# A nanobody against a thymidylate kinase-like protein

The target, a thymidylate kinase-like domain-containing protein from Micrococcaceae: MITTEITQRPVHHPKALRFSGTLIVLGIDGSGKSTAVAALVHALKQEDVLAQRVANPAARKWLNHRVANSRFEISRATQDGIESIFRLFNVARNTIKASLFSGVTVMDRHVACQLALRQVRGLPQGRFFLWLALACAKDADVVVLDVGADTAYSRIQQRGEDTETKEFLEASRNAYLEMAARHKWTVISSAQRVDGVVDELLAVLDK

The starting nanobody (VHH): EVQLVESGGGLVQAGGSLRLSCVASGITLSNRVMAWYRQPPGNERDWVATIIDGKTSYADSVKGRFTVSRDNAKNTLYLQMNSLEPEDTATYYCWDLYLNIWGQGTLVTVSS

Predicted complex (target, then binder):
């Protein structure tokens, strides 16, 4: 049996792979966020870095289906209020969990997702809610995974997961990119292979 | 090598107008997410405006007075500043979100 020698190792700096902290990953549906986060956590664990993934849902899709199947109309502001409560509860819980964790915490979504949704719905951002979103993210690295709305739509259709319109995806994409520009958050293209996305996410952690 | 070069700054009287330019080399500016920032003397950089494809957004302090535009043929991003106030005195920078690169800045001084 002839053994093929592999002499190249992954290019990872040991000090960066033992770092602790919080990474917040944002992006529209269909941006590959879940895949990239799962792959990142896997890569960290392969390098003996403690890592966990937590999610901060607002139950938006569940609530949308309940409203769509109901004879009662719920205003956009009421729906946003319900979603905001769910989001804030989960973020508060996961912020505490991250503060008690000695490794890397990767957060799938955050309060900023509700700010993006408010913009798409034409609702006021709210000065207190904006302050809270920024305060909760202050000590974290924030990344937006970006892909064109047409590509995101195609990915969702292939998976059969959602009924989001291209217009909603485009508006949501613009909201995330505007926030990233305003708050100097890192933007990473997810139009590339997932291992390329993971390499860029690792670079954000390897500061 | 990718570079962003700002120009068009200078001294202007309050109420006046200036047009800043940001010329890119090594990249094509069309369809990129670009932003203008400003750094007042002794302060941190503040966001001024963003352009995403053709969509623009502005900080409240400059809304209605400043306009961002892009000339793809000249590979140049513009910031048209009208009704300038002394509070607009700052070094202005253009910024590319994806590459996280900045230009060298151009100083704008608004005298009262």
């Amino acid at each position: 049996m002839i053994t093929t020698e592999i002499t190249q190792r992954p290019v990872h700096h040991p000090k960066a792979l033992r770092f602790s902290g919080t990474l917040i990953v944002l992006g529209i549906d269909g941006s590959g966020k879940s895949t990239a986060v799962a792959a990142l956590v896997h890569a960290l664990k392969q390098e003996d870095v403690l890592a966990q993934r937590v999610a901060n849902p607002a139950a938006r899709k569940w609530l949308n289906h309940r409203v769509a199947n109901s004879r009662f109309e719920i205003s956009r502001a009421t729906q946003d209020g319900i979603e905001s409560i769910f989001r804030l509860f989960n973020v508060a819980r996961n912020t505490i969990k991250a503060s008690l964790f000695s490794g890397v915490t990767v957060m799938d979504r955050h309060v900023a997702c509700q700010l993006a949704l408010r913009q798409v719905r034409g609702l006021p951002q709210g000065r207190f809610f904006l302050w809270l979103a920024l305060a909760c993210a202050k000590d974290a690295d924030v990344v937006v995974l970006d892909v064109g709305a047409d590509t995101a739509y195609s990915r969702i259709q292939q998976r059969g997961e959602d009924t989001e319109t291209k217009e909603f995806l485009e508006a949501s994409r613009n909201a995330y990119l505007e926030m990233a520009a305003r708050h100097k958050w890192t933007v990473i293209s997810s139009a590339q292979r997932v291992d390329g996305v993971v390499d860029e996410l690792l670079a954000v952690l390897d500061k | 090598e990718v570079q962003l070069v700002e120009s068009g700054g200078g001294l202007v009287q309050a109420g006046g107008s200036l047009r800043l330019s940001c010329v890119a080399s090594g990249i094509t500016l069309s369809n990129r997410v670009m932003a203008w920032y400003r750094q007042p003397p002794g302060n941190e950089r503040d966001w001024v405006a963003t352009i995403i494809d053709g969509k623009t957004s502005y900080a409240d302090s400059v809304k209605g007075r400043f306009t961002v535009s892009r000339d793809n043929a000249k590979n140049t991003l513009y910031l048209q500043m009208n009704s300038l106030e002394p509070e607009d005195t700052a070094t202005y920078y253009c910024w590319d979100l994806y590459l996280n690169i900045w230009g060298q800045g151009t100083l704008v001084t608004v005298s009262s």

The site is a helical stretch of the target from E170 to H183, the loop residues K184 and W185, and the strand residues D146 and V187. Numbering runs sequentially along each chain, without an antibody scheme. Residues named here from 119 upward are the target's, and lower numbers are the binder's.

At the start, the binder's CDR2 lies along the helix, with T50 on A181, I52 on N174, L177 and E178, and D53 in a salt bridge with R173. In CDR3, W95 and L97 cover A181 and its surroundings, while Y98 hydrogen-bonds to D146. Framework residues Y37, W47 and W102 meet the far end of the helix and the loop.

All structures and binding outcomes are computer predictions, not measurements. Each trial makes several swaps in the parent sequence, meaning the best design so far.

## CDR2 and CDR3 across the helix and strands

Trial 1 is K55L/L97Y/Y98F. K55 grazes N174, L97 rests on A180, A181 and V187, and Y98 bonds to D146 while touching V187 and S189. Predicted binding comes out worse than for the parent sequence. The variant has no reliable placement, so any explanation is tentative: phenylalanine lacks the hydroxyl that bonded to D146, and tyrosine may be too bulky at 97.

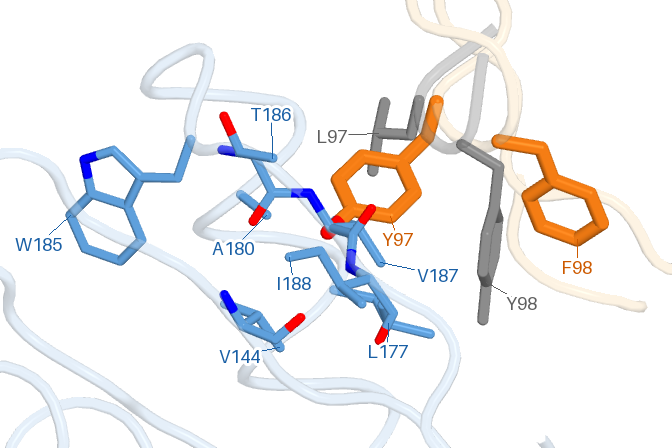
L97Y/Y98F, laid onto the earlier pose near target A180, W185 and V187, with old side chains gray, new ones orange and target residues blue. Only one of the repeated predictions is pictured each time, with dashes for its possible hydrogen bonds; the description keeps to bonds found in a majority of the models.

Trial 2 is I52T/T56P. I52 lies against N174, L177 and E178, while T56 has no lasting contact. The binder with these swaps is predicted to underperform the parent sequence. Its position on the target is uncertain. Threonine offers L177 less nonpolar surface, and proline restricts the backbone, so either could be responsible.

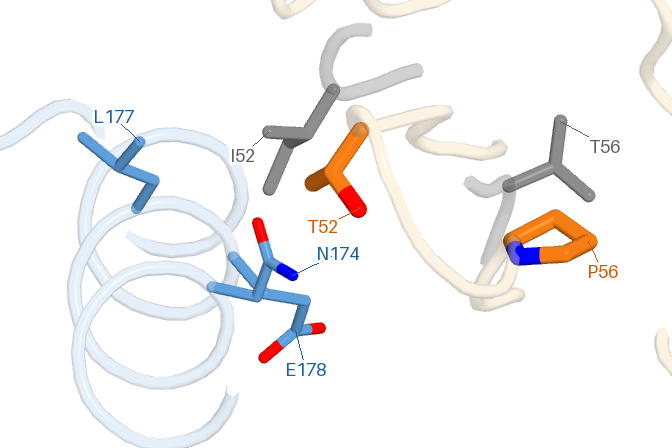
I52T/T56P with target N174, L177 and E178.

Trial 3 is W95D/L97V. W95 lies on A181 and K184, and L97 spans A180, A181 and V187. Set against the parent sequence, the variant shows far superior predicted binding and takes its place. D95 makes no stable contact, while V97 keeps A181 and V187. The binder shifts, gaining a hydrogen bond from its R45 backbone to K184 and losing the D53 salt bridge. The shorter valine may let it settle better against the helix, though neither swap is tested alone.

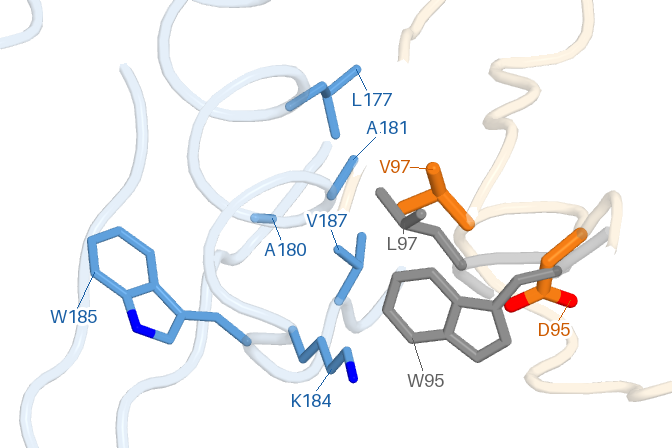
W95D/L97V with target A180, A181, K184 and V187.

Trial 4 is S57N/Y98W. S57 only brushes E178, and Y98 bonds to D146 beside V187 and S189. Modelled binding is far worse than that of the parent sequence. No dependable pose emerges. Tryptophan's double ring may be hard to fit while still reaching D146, but N57 could share the blame.

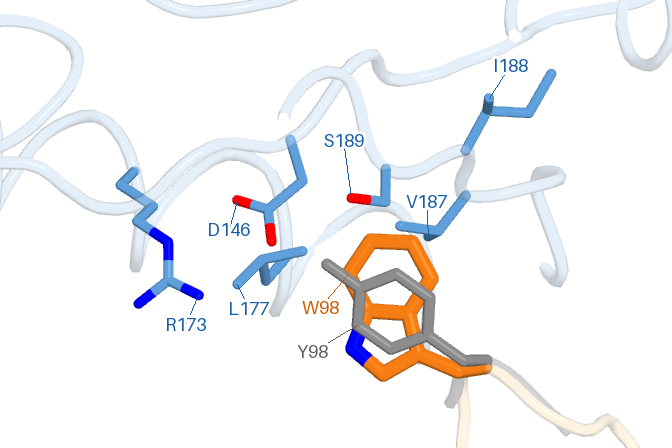
Y98W, laid onto the earlier pose near target D146, R173, L177 and V187.

Trial 5 is D53S/S57T/D95W. D53 now sits near the similarly charged E170, S57 brushes E178, and D95 has no stable partner. This binder is predicted to outbind the parent sequence, and all three swaps carry forward. S53 lightly touches N174, T57 lies against E178 and hydrogen-bonds to it, and W95 again covers A181 and K184. As the pose shifts, Y37 bonds to the R182 backbone, W102 meets K184, and the R45 bond disappears. Less repulsion, a new polar contact and restored packing could all contribute.

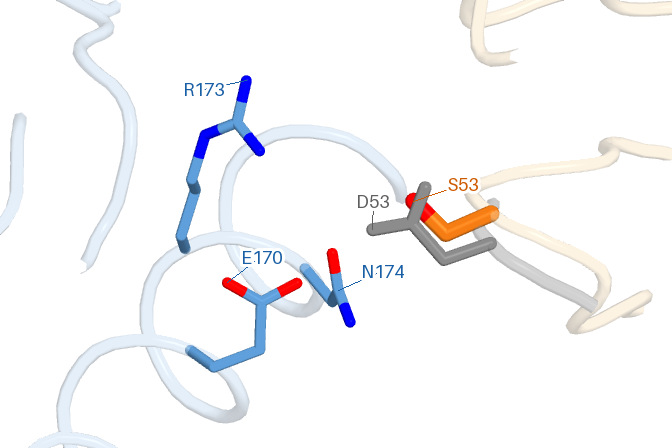
D53S with target E170, R173 and N174.

## The helix face around L177, E178 and A181

Trial 6 is V33L/T57R/W95Y. V33, in CDR1, touches L177, T57 bonds to E178, and W95 covers A181 and K184. Compared with the parent sequence, the variant's computed binding is far inferior. It cannot be placed with confidence. Arginine might seem a natural partner for E178, but its length may not suit a spot that threonine already reaches, and the other swaps confound that reading.

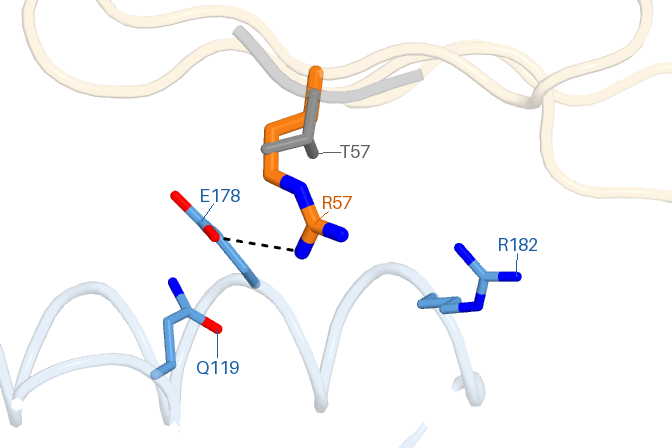
T57R with target Q119, E178 and R182.

Trial 7 is K55N/Y98H. K55 now grazes Q119, and Y98 bonds to D146 while touching V187 and S189. Predicted binding comes out better, making this the new parent sequence. N55 has no lasting contact. H98 keeps the D146 bond and lies against L177 and V187, while I52 loses its contact with E178. Histidine's compact ring may fit between helix and strand while still donating a hydrogen bond, although removing the lysine may also matter.

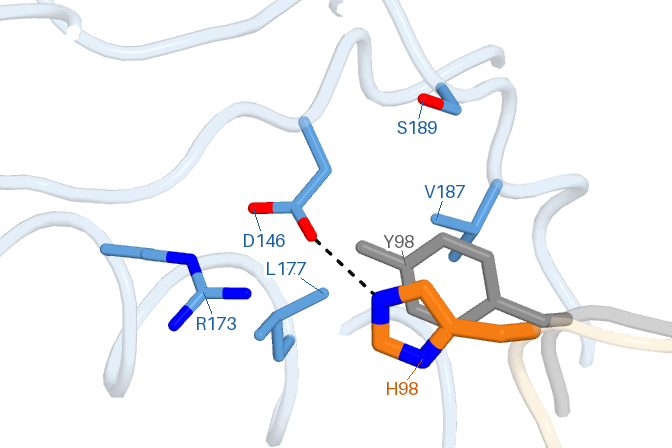
Y98H with target D146, L177, V187 and S189.

Trial 8 is I52Y/V97L. I52 rests on N174 and L177, and V97 on A181. The binder carrying this pair is expected to fall far short of the parent sequence. Y52 touches N174 and E178 but leaves L177, L97 spreads over L177, A180, A181 and V187, and H98 loses its bond to D146. The extra bulk may push H98 out of position, at a cost that broader packing does not repay.

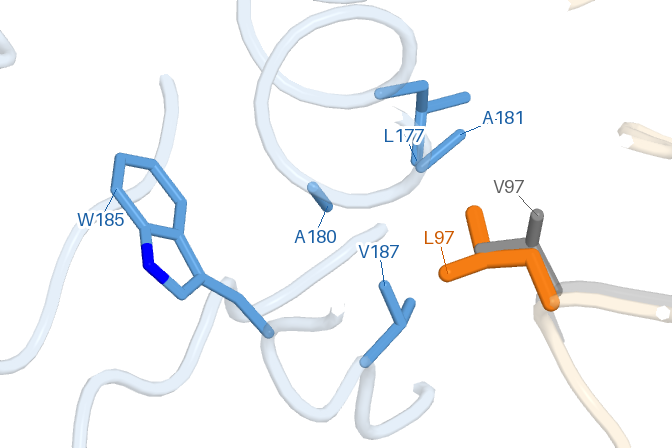
V97L with target L177, A180, A181 and V187.

Trial 9 is T57S/W95F. T57 bonds to E178, and W95 lies on A181 and K184. Against the parent sequence, modelled binding proves far inferior. S57 touches E178 without the hydrogen bond, and F95 makes no consistent contact. I52 regains E178, but Y37 loses its bond to the R182 backbone. Both swaps look conservative, yet the smaller side chains seem to loosen the hold on the helix and loop.

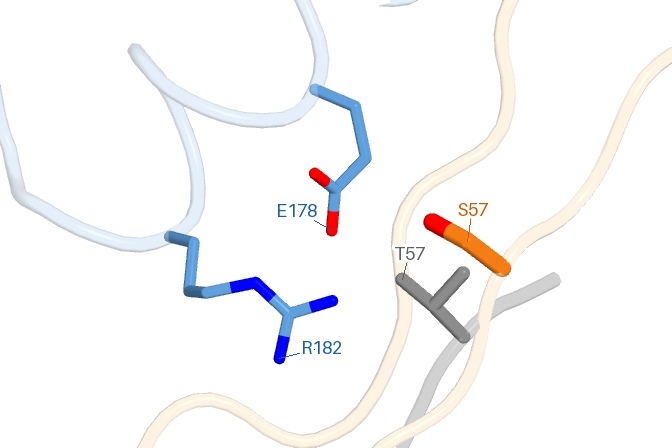
T57S with target E178 and R182.

Trial 10 is V33T/I52A. Both old residues touch L177, and I52 also meets N174. The prediction is far worse binding than with the parent sequence. T33 stays on L177, but A52 merely skims E178. V97 picks up A180, while H98 loses both its D146 bond and V187. Thinning the nonpolar cover over L177 may let the binder slip, with effects reaching CDR3.

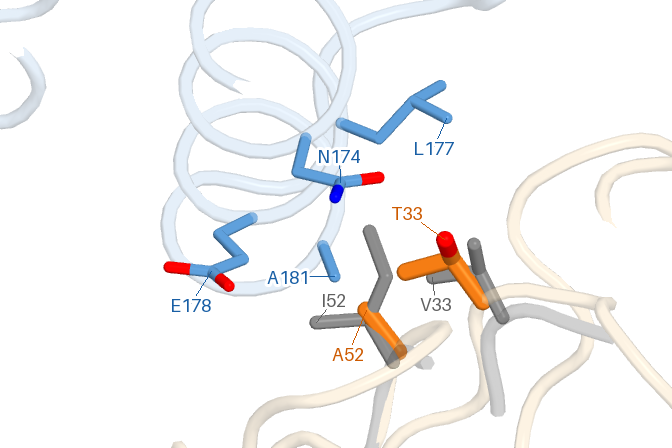
V33T/I52A with target N174, L177, E178 and A181.

## D146 and the neighboring helix

Trial 11 is T50N/H98L. T50 sits on A181, and H98 bonds to D146 between L177 and V187. The resulting binder is predicted to underperform the parent sequence by a wide margin. Its pose is unresolved. Leucine's side chain cannot hydrogen-bond to D146, and asparagine brings a polar amide to the methyl group of A181, so both are plausible liabilities.

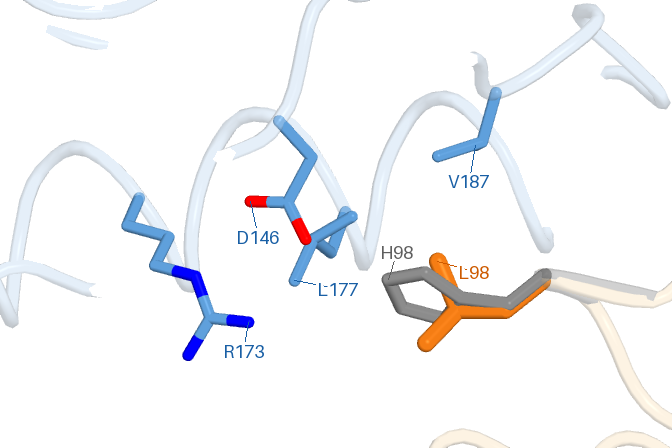
H98L, laid onto the earlier pose near target D146, R173, L177 and V187.

Trial 12 is S53D/V97L/H98Y, which restores three starting residues. S53 skims E170 and N174, V97 rests on A181, and H98 bonds to D146. Set beside the parent sequence, the variant has far inferior predicted binding. No trustworthy placement results. Aspartate may bring back repulsion from E170, while the larger CDR3 residues may crowd each other.

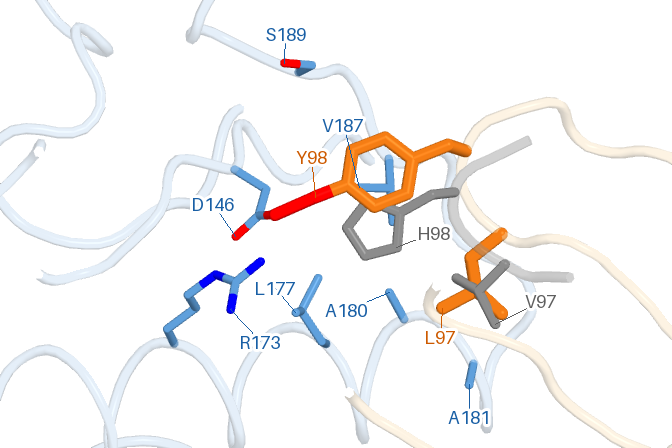
V97L/H98Y with target D146, L177, A181 and V187.

Trial 13 is V33T/V97L/H98R. V33 touches L177, V97 touches A181, and H98 links D146 with L177 and V187. Computed binding is far worse than the parent sequence's. The model settles on no clear pose. Arginine could pair with D146, but it would also approach the positive R173, and its effect cannot be separated from those of T33 and L97.

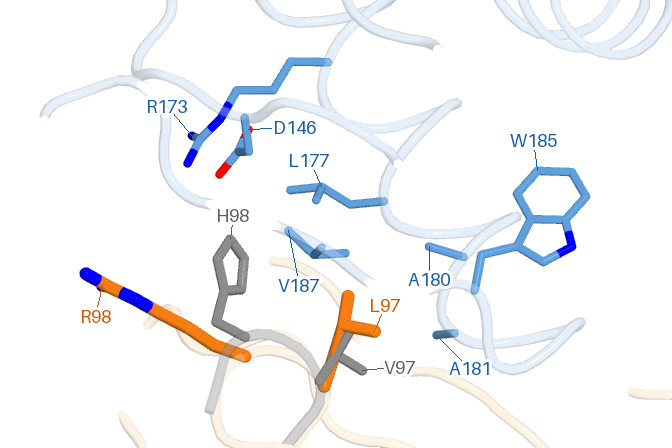
V97L/H98R with target D146, R173, L177 and V187.

Trial 14 is V97L/H98Y. V97 sits on A181, while H98 bonds to D146 and touches L177 and V187. The binder with this pair is predicted to trail the parent sequence badly. L97 covers L177, A180, A181 and V187, and Y98 bonds to D146 and touches V187 and S189. These contacts look sound and do not explain the drop. The comparison does show that V97/H98 is favored as a pair, even with S53 unchanged.

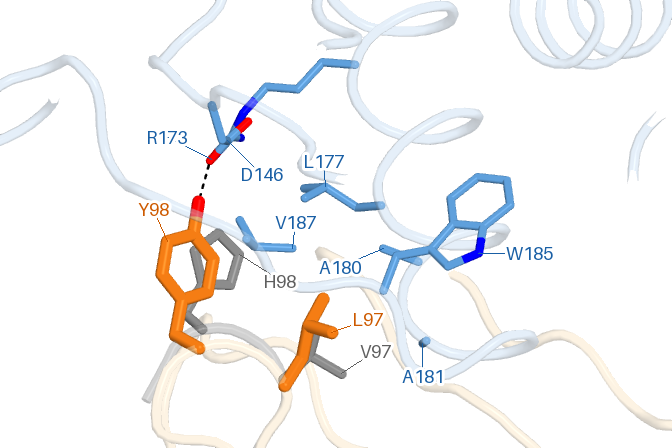
V97L/H98Y with target D146, L177, A180, A181 and V187.

## CDR2 along the helix, with CDR3 alongside

Trial 15 is T50R/T57N. T50 rests on A181, and T57 bonds to E178. Weighed against the parent sequence, expected binding is far inferior. The variant finds no convincing position. A long, charged arginine probably fits poorly against A181, and asparagine may not reproduce threonine's geometry at E178.

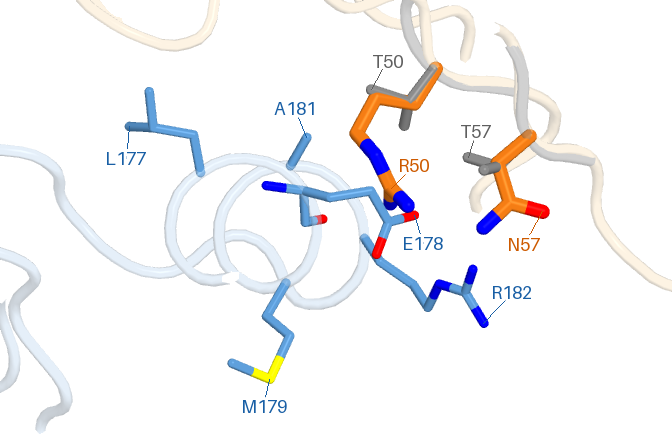
T50R/T57N, laid onto the earlier pose near target E178, A181 and R182.

Trial 16 is I52V/S53L/V97T. I52 lies on N174 and L177, S53 skims E170 and N174, and V97 meets A181. Predicted binding comes out far worse than for the parent sequence. V52 touches N174, L177 and E178, L53 grazes E170, and T97 stays on A181, while H98 loses L177. These modest changes hardly explain so large a drop, though a hydroxyl on a nonpolar patch and a leucine beside a charge may both carry a cost.

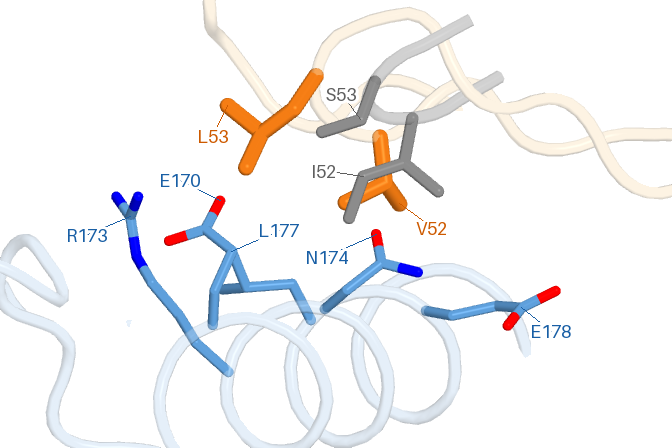
I52V/S53L with target E170, N174, L177 and E178.

Trial 17 is N55T/T57S/H98R. N55 has no regular partner, T57 bonds to and lies against E178, and H98 bonds to D146 while touching L177 and V187. This binder is expected to underperform the parent sequence. T55 stays free, S57 keeps only the hydrogen bond, and V97 gains A180. R98 forms a salt bridge with D146 and bonds to S189, but it sits close to R173 and gives up histidine's packing. Repulsion and lost packing may outweigh the new ion pair.

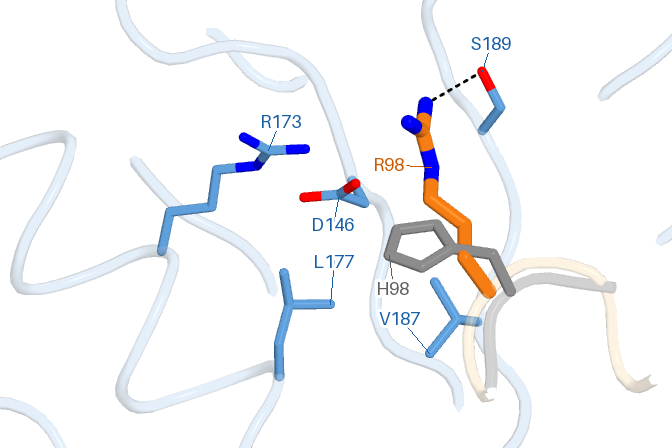
H98R with target D146, R173, L177 and S189.

Trial 18 is I52Y/W95E. I52 covers N174 and L177, and W95 covers A181 and K184. Relative to the parent sequence, the variant's modelled binding is far inferior. Its placement is unreliable. Tyrosine may be too large at 52, and glutamate gives up tryptophan's broad surface. Charge alone is a doubtful explanation, since aspartate at 95 is part of the gain in trial 3.

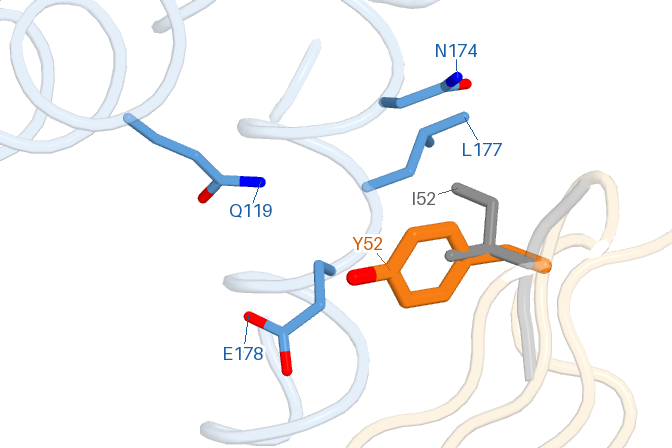
I52Y, laid onto the earlier pose near target N174, L177 and E178.

## What this target wants

The best design comes from trial 7 and differs from the start by D53S/K55N/S57T/L97V/Y98H. Its predicted binding is far better than the starting nanobody's, and its interface is modelled with confidence.

Its sequence: EVQLVESGGGLVQAGGSLRLSCVASGITLSNRVMAWYRQPPGNERDWVATIISGNTTYADSVKGRFTVSRDNAKNTLYLQMNSLEPEDTATYYCWDVHLNIWGQGTLVTVSS

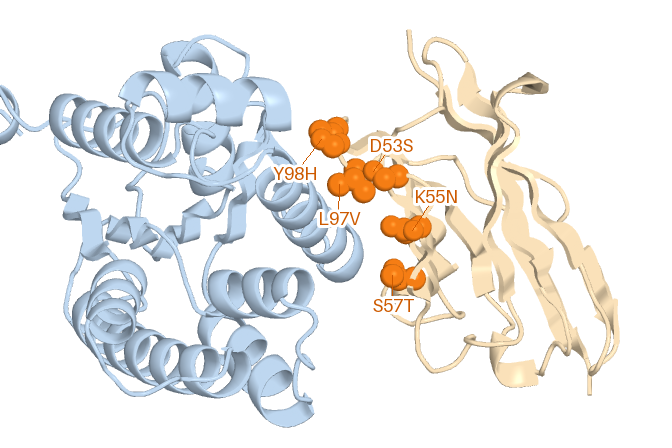
The final complex, with the target pale blue, the binder pale orange and the side chains that differ from the start as orange spheres.

The predictions favor compact side chains over the target's nonpolar helix face: binder V33 and I52 on L177, and T50 and V97 on A181. Around these, they favor uncharged hydrogen-bond donors facing the acidic residues, with T57 at E178 and H98 at D146, where the ring also touches L177 and V187. A small, neutral residue appears to suit position 53, near E170.

Large aromatic side chains hold the end of the helix and the loop. Y37 bonds to the backbone of A181 and R182, W47 rests on R182, and Y37, W95 and W102 gather around K184. W95 belongs to the best design, although an earlier gain comes without it.

Because the swaps come in groups, the cautions for single positions are inferences. The predictions lean against extra bulk at 50 and 97, either enlarging or trimming I52, replacing T57, an acid at 53 in this pose, and losing the D146 bond. A wider spread of contacts or an added salt bridge does not by itself bring better predicted binding.